Interviewer: A tryptophan in a loop stands out at this mostly helical site on an ArsR/SmtB family transcription factor from Roseibium. The target sequence is: MIENDIFRALADPTRRSIFEKLANGGKNASELRQGMEISQPAMSQHLAILRKAQLVREERQGRFVNYSVDPKGVTHIAQWFAKYRAFWPARVEALKDLLKEMDQ

The starting binder, an antibody Fv, is: VH: QVQLVQSGAEVKKPGASVKVSCETSGYHVLLFGISWVRQAPGHGLEWMGWILFAAGITNYAQKLQGRVTMTTDTSTSTAYMELRSLRSDDTAVYYCARSFIFEPTLKYWGQGTLVTVSS VL: DIQMTQSPSSVSASVGDRVTITCRASQGISDELAWFQHKPGKAPKLLIYAASTLYSGVPSRFSGSGSGTDFTLTISSLQPEDFATYYCQQLRSAPYTFGQGTRLEIK

The two are predicted to dock like this:
Amino acid sequence: MIENDIFRALADPTRRSIFEKLANGGKNASELRQGMEISQPAMSQHLAILRKAQLVREERQGRFVNYSVDPKGVTHIAQWFAKYRAFWPARVEALKDLLKEMDQ
Amino acid sequence: QVQLVQSGAEVKKPGASVKVSCETSGYHVLLFGISWVRQAPGHGLEWMGWILFAAGITNYAQKLQGRVTMTTDTSTSTAYMELRSLRSDDTAVYYCARSFIFEPTLKYWGQGTLVTVSS
Amino acid sequence: DIQMTQSPSSVSASVGDRVTITCRASQGISDELAWFQHKPGKAPKLLIYAASTLYSGVPSRFSGSGSGTDFTLTISSLQPEDFATYYCQQLRSAPYTFGQGTRLEIK
């Protein structure tokens, strides 16, 4: 169930890029949009999907919201790789293709 | 910001082993993998293999299979590459590079480690 | 293994020139190609990934194009700091092979 939410959230290449940026350090929505050609409403929608999947968390700082990777999401991803460890050397190269198929 | 720091240069004799370390800064190392790339003098870049911090999953270039071992220590955010049975043509600069677990693109690189194998 | 063949092996050019470097894959790799700049004594530097996506902080005079088997890196107006060796790398299937390199030299 949580695995399905994570897969759906990361099937979109834009959401993978947002998640990667946050994996390098917390950011607000304006900082995340730098270098990306997406609108503020689109970014907000992506962040909501990532938050619902427990990949991203938010913290209010006055009127602004700071986003960071959710430790629960990191744990679930790591457990997923560990659970299928023997499978992954054969499948890691195909992971992007698998995620694209889930998004379609 | 994101920084990869490698261990210092090494001089080895043929038949010995070398172990190069690569410490990555930043958060959430379980979301990242480390690739190892080398360049012999007068040659191009050669991909050696990668390792994921998550579960220590590896993939080695077939040419190096049996001679290379890659490991990680998540508590110190450090990856290691060991090359055994060294030959003179293993003389090279060895780089580590970090990628996101879902994207193999090598965005951040270490400074390189010169390994010289000579009699 | 997927072989990556670059051409030319070297090119001599002047500041302000337009330079084109090509990379051909031995089999289809979709858009899974990166371009790197490499200067002596320094680590390789990512320029382009996913064939055409400019990496953050890379000047807009660098551009990439292509898909499938044929790829191109273009420098629209060469600057003094662009003299280096350039490598493509396929990221479709391990081993993630590099091209043999293209050395860009001052004329």

Designer: All structures and outcomes here are computed predictions, not measurements. HC and LC mark the binder's heavy and light chains, each numbered sequentially, and residues without either label are the target's. Each mutant is made from and compared with the current lead, initially the starting design.

Interviewer: Is the HC G56D mutant a stronger or weaker binder than the current lead?

Designer: Neither, it is predicted to be about on par, and is not kept. In CDR-H2, the glycine backbone hydrogen-bonds to Arg85, whereas aspartate only grazes that residue. The opposite charges yield no salt bridge.

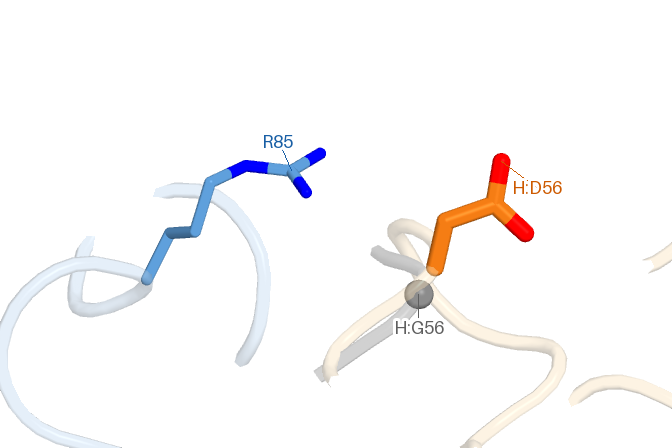
HC G56D near Arg85, with the old residue gray, the new one orange and the target blue. Dashes in these pictures mark polar contacts in a single prediction; only those that persist from model to model count as bonds in the text.

Interviewer: So if I introduce HC L30F, does binding go down?

Designer: Yes, predicted binding drops sharply. Both side chains reach Val74 and Ala78 from CDR-H1, but despite gains elsewhere, HC Leu31 loses Val74 and HC Ala55 stops resting against Ala82 and Arg85. The larger ring probably disturbs how the loops sit.

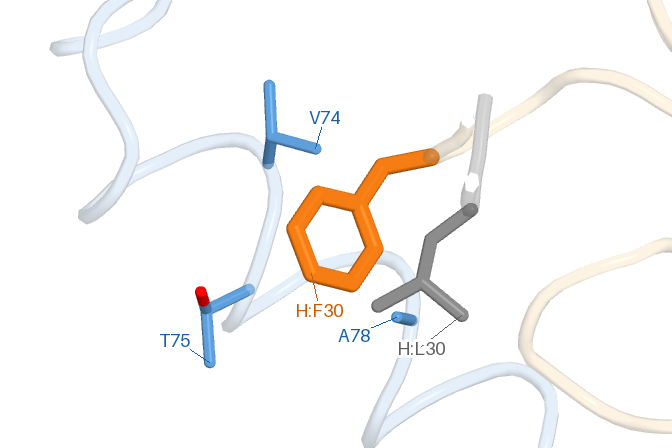
HC L30F beside Val74, Thr75 and Ala78.

Interviewer: Is this a worse binder after HC F32S?

Designer: Yes, it is predicted to bind far worse. The CDR-H1 phenylalanine lies against Ala23, and with serine the binder cannot be placed reliably. A small polar group presumably cannot replace that nonpolar surface.

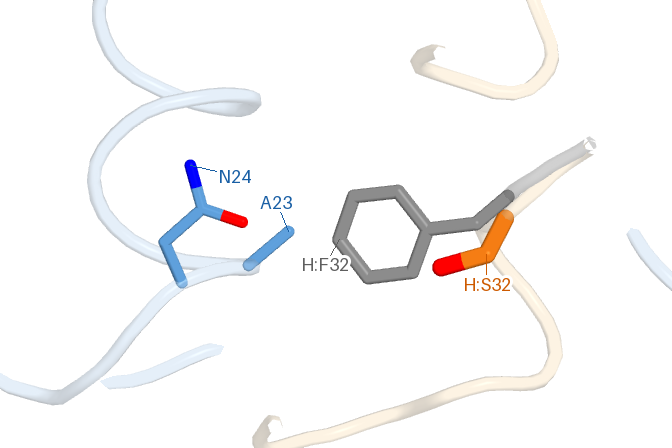
HC F32S with Ala23 and Asn24.

Interviewer: How does HC Y108F fare?

Designer: It fares worse in the prediction. Either ring, at the end of CDR-H3, only brushes Asn24. The hydroxyl may matter, but the contacts don't explain the decline.

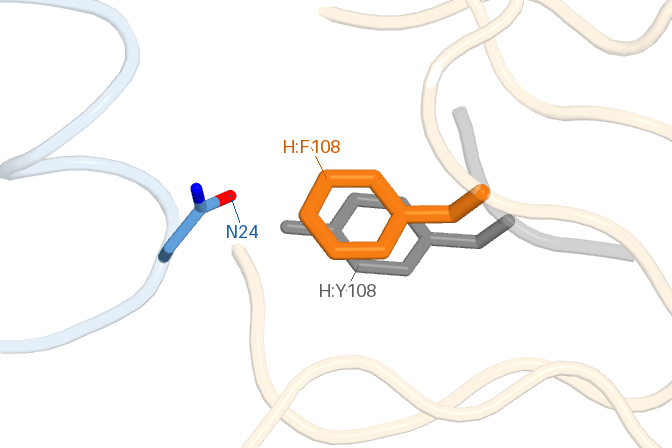
HC Y108F next to Asn24.

Interviewer: Is it true, as my colleague thinks, that LC Y96W binds more poorly?

Designer: Yes, the prediction agrees, by a wide margin. This CDR-L3 position swaps a glancing contact with Glu93 for one with Lys96, while CDR-H2 loses packing against Phe81, Arg85 and Pro89. The extra bulk may act indirectly, through the heavy chain.

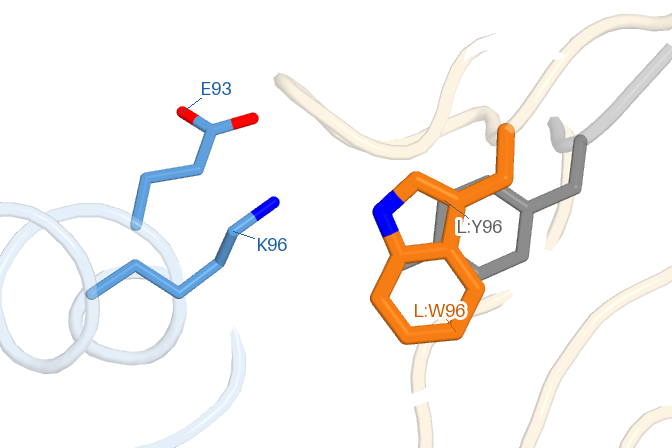
LC Y96W with Glu93 and Lys96.

Interviewer: Is HC I57K stronger or weaker than the current lead?

Designer: Neither, its computed binding is similar, so the lead stays. Isoleucine in CDR-H2 touches Phe81, Trp88 and Pro89. Lysine instead lies against Ala82 and hydrogen-bonds to its backbone. The binder shifts, and the new contacts seem to offset the lost ones.

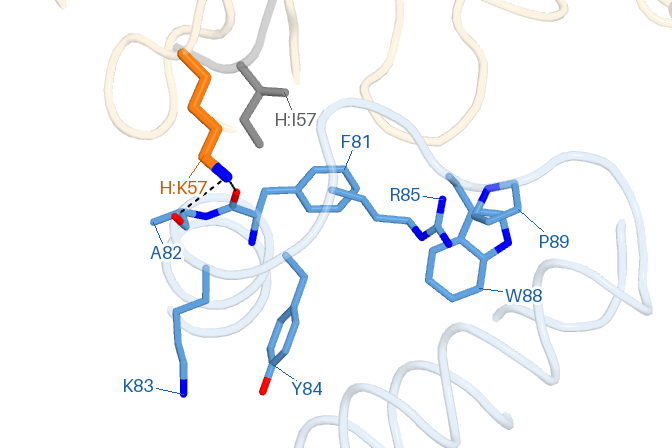
HC I57K among Phe81, Ala82, Trp88 and Pro89.

Interviewer: If I introduce HC F32E, does binding go down?

Designer: Yes, it is predicted to drop steeply. With the ring on Ala23 replaced, no dependable binding arrangement emerges. Burying a carboxylate against alanine's methyl group is likely costly.

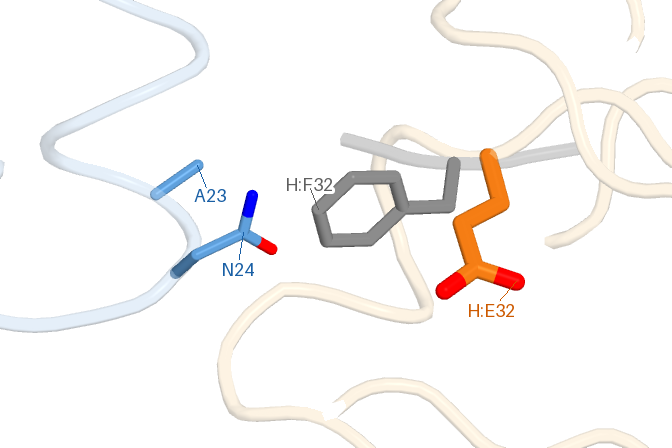
HC F32E near Ala23 and Asn24.

Interviewer: Is the binder worse after HC K107P?

Designer: Yes, much worse, as modelled. The CDR-H3 lysine lies along Glu20 and forms a salt bridge with it, while proline makes no lasting contact. Losing the charge probably hurts, and proline may also distort the loop.

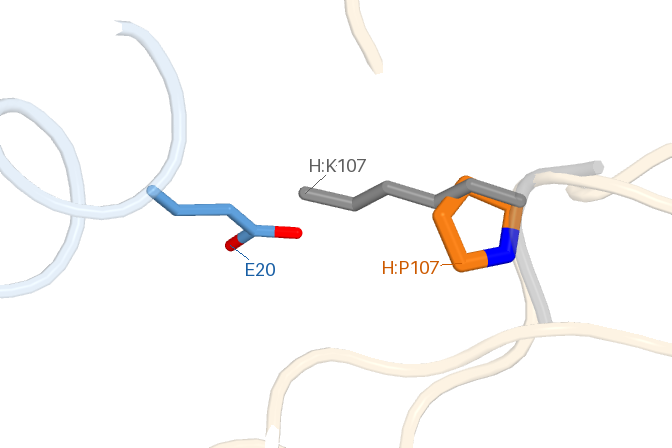
HC K107P beside Glu20.

Interviewer: Briefly, how does HC I101V fare against the current lead?

Designer: It is predicted to fare worse. Both residues meet Phe81 from CDR-H3, but HC Ala55 loses its packing against Arg85. Valine is one carbon smaller and may fill this hydrophobic space less well.

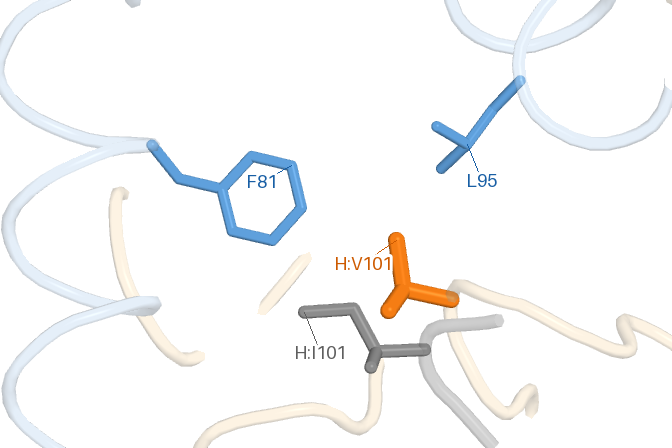
HC I101V with Phe81 and Leu95.

Interviewer: My colleague expects HC A54M to bind more poorly. Do you agree?

Designer: Yes, predicted binding is weaker. Methionine keeps alanine's contact with Phe81, and contacts appear around Glu20 and Ala23, but packing is lost at Ala78, Ala82 and Arg85. The longer side chain may push CDR-H2 away from that stretch.

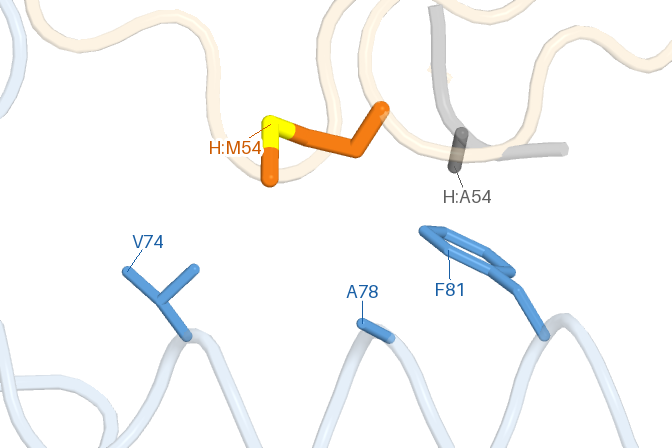
HC A54M near Val74, Ala78 and Phe81.

Interviewer: Is the HC E103R mutant stronger or weaker?

Designer: Far weaker, by prediction. The CDR-H3 glutamate forms a salt bridge with Lys96, and with arginine the binder's placement becomes uncertain. Reversing the charge plausibly turns attraction into repulsion.

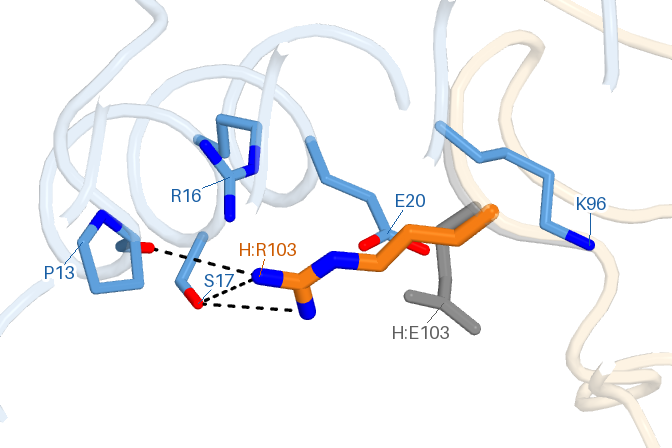
HC E103R with Arg16, Glu20 and Lys96.

Interviewer: So if I introduce HC W50M, does binding go down?

Designer: No, predicted binding goes up, and this becomes the current lead. The CDR-H2 tryptophan touches Val92, whereas methionine has no consistent target partner. However, HC Leu52 gains Trp88, LC Ser93 hydrogen-bonds to Glu93, and LC Glu32 no longer sits close to the like-charged Asp97. HC Ile57 loses Pro89, but removing the bulky ring seems to let the surrounding interface settle.

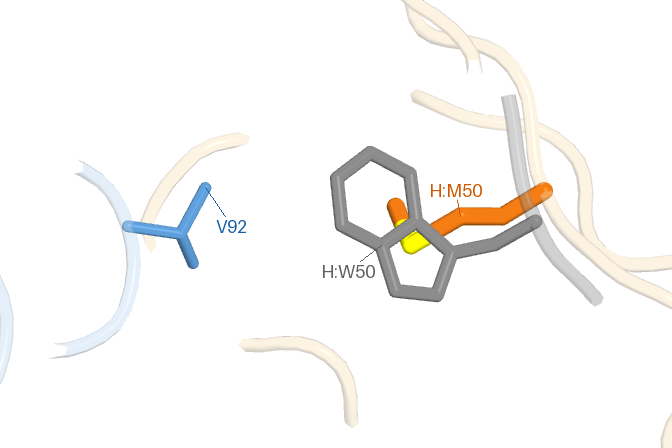
HC W50M beside Val92.

Interviewer: With HC Met50 in place, is the binder worse after HC L30F?

Designer: Yes, it is again predicted to bind far worse. Val74 and Ala78 remain in contact, and HC Tyr108 even gains a hydrogen bond to Asn24. The contacts don't account for this, though the same result on both backgrounds suggests the ring fits poorly.

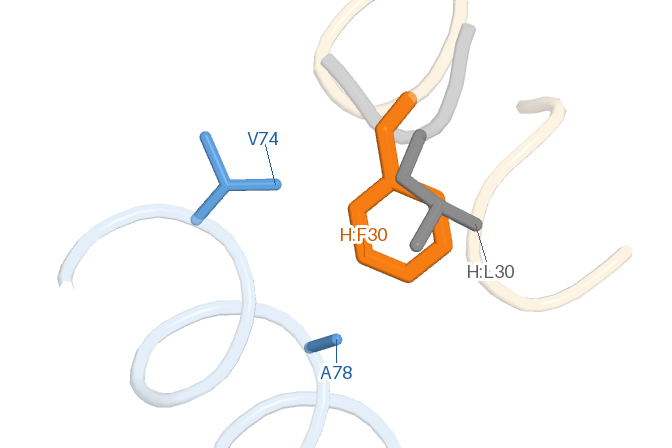
HC L30F with Val74 and Ala78.

Interviewer: Could you describe how HC G56Q fares?

Designer: About equally in the prediction, so glycine stays. In this lead glycine only skims Arg85, as does glutamine. A new hydrogen bond between the LC Ala94 backbone and Glu93 brings no clear benefit.

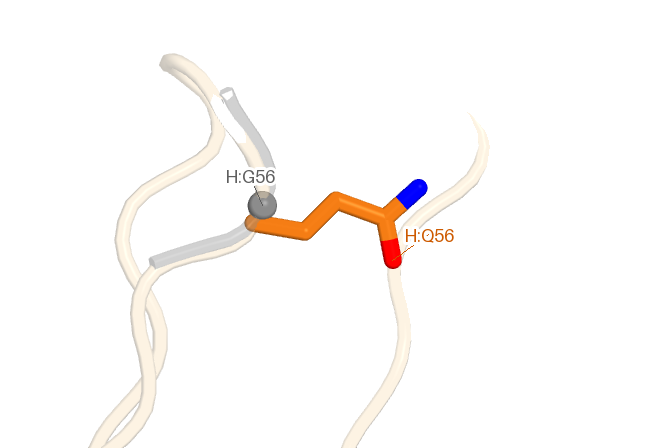
HC G56Q, with no target residue near enough to draw.

Interviewer: Does HC F32L bind more poorly, as my colleague suspects?

Designer: Yes, computed binding is much poorer. Leucine fails to hold the ring's contact with Ala23. Taken with serine and glutamate, this suggests that hydrophobicity alone is insufficient and that the ring's reach or flat shape matters.

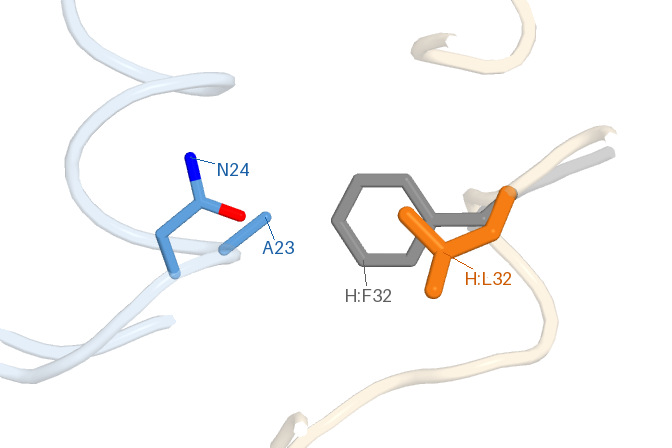
HC F32L next to Ala23 and Asn24.

Interviewer: Is HC I101M a stronger or weaker binder than the current lead?

Designer: Stronger, as predicted, and the mutation is carried forward. Where isoleucine touches Phe81, methionine reaches Leu10, Phe19 and Ile77. Its neighbor HC Phe102 leaves Leu10, Ile77 and Phe81 for Trp88, Lys96 and Leu99. The flexible, unbranched chain appears to enter the hydrophobic patch between helices, freeing the ring to cover another surface.

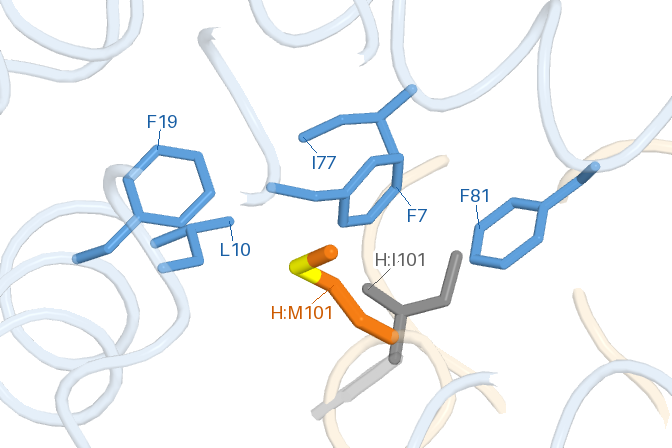
HC I101M among Phe7, Leu10, Phe19, Ile77 and Phe81.

Interviewer: If I now introduce HC I57D, does binding go down?

Designer: Yes, modelled binding falls a long way. Isoleucine now covers Phe81, Arg85 and Trp88, but aspartate retains only Arg85, and HC Phe102 also loses Trp88. A short acid probably suits this aromatic surface badly and lacks the reach that lets lysine find other contacts.

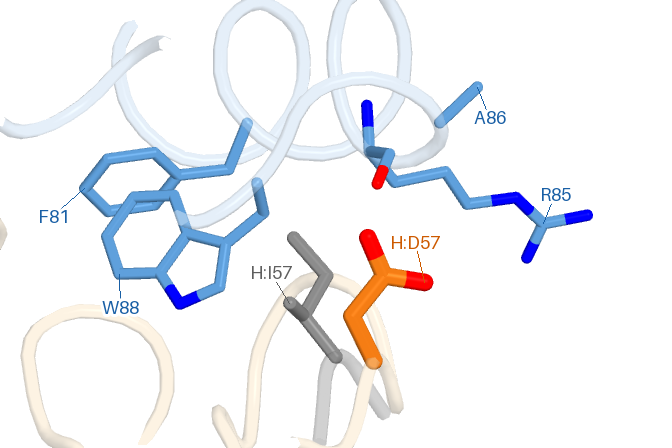
HC I57D with Phe81, Arg85 and Trp88.

Interviewer: Is the binder worse after HC H28L?

Designer: Yes, it is expected to bind much worse. The CDR-H1 histidine spans Ala23, Val69 and Val74. Leucine loses Val74, although HC Leu31 picks up Val69. The flat ring may fit here better than a branched chain.

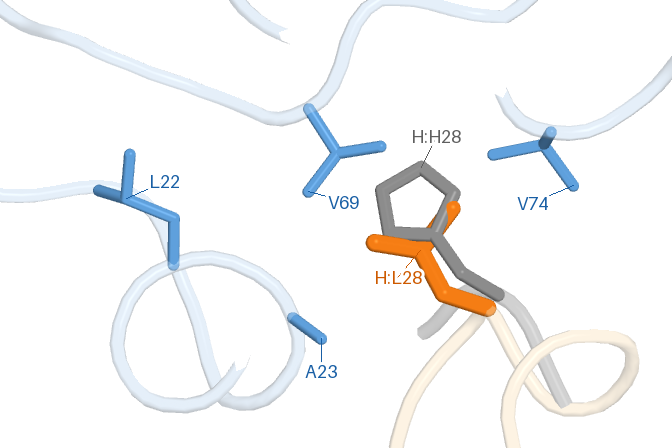
HC H28L near Leu22, Ala23, Val69 and Val74.

Interviewer: Which design comes out best overall?

Designer: The one carrying HC W50M and HC I101M, which has a confidently modelled interface and is predicted to bind better than the start. Its sequence is: VH: QVQLVQSGAEVKKPGASVKVSCETSGYHVLLFGISWVRQAPGHGLEWMGMILFAAGITNYAQKLQGRVTMTTDTSTSTAYMELRSLRSDDTAVYYCARSFMFEPTLKYWGQGTLVTVSS VL: DIQMTQSPSSVSASVGDRVTITCRASQGISDELAWFQHKPGKAPKLLIYAASTLYSGVPSRFSGSGSGTDFTLTISSLQPEDFATYYCQQLRSAPYTFGQGTRLEIK

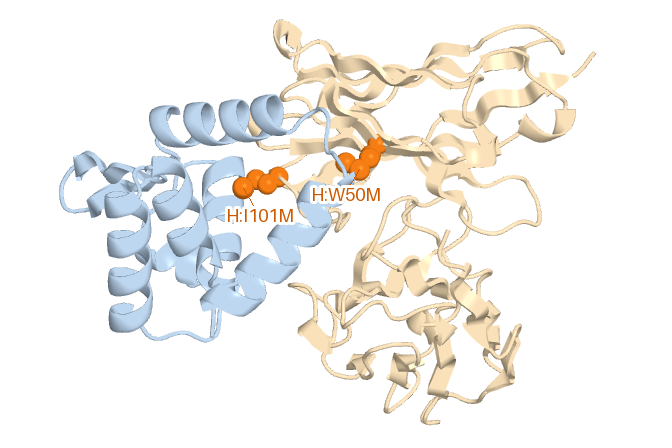
The final complex, with the target pale blue, the binder pale orange and the side chains from HC W50M and HC I101M as orange spheres.

Interviewer: So what does this target want from a binder?

Designer: The predictions favor a closely fitted hydrophobic center. HC Met101 reaches Leu10, Phe19 and Ile77, doing better than isoleucine or valine, while HC Phe102, HC Leu52 and HC Ile57 gather around Trp88. In CDR-H1, they favor the rings of HC His28 and HC Phe32 against Ala23, and leucine at HC position 30. Around that center they favor complementary charges: HC Lys107 faces Glu20, and HC Glu103 pairs with Lys96 at the start and Arg16 in the final design.

Extra bulk is no sure gain, since methionine beats tryptophan at HC position 50, and enlarging HC Leu30, HC Ala54 or LC Tyr96 lowers predicted binding. HC position 56 tolerates aspartate or glutamine without benefit. The predictions also favor keeping HC Tyr108, and avoiding aspartate at HC position 57, arginine at HC position 103 and proline at HC position 107.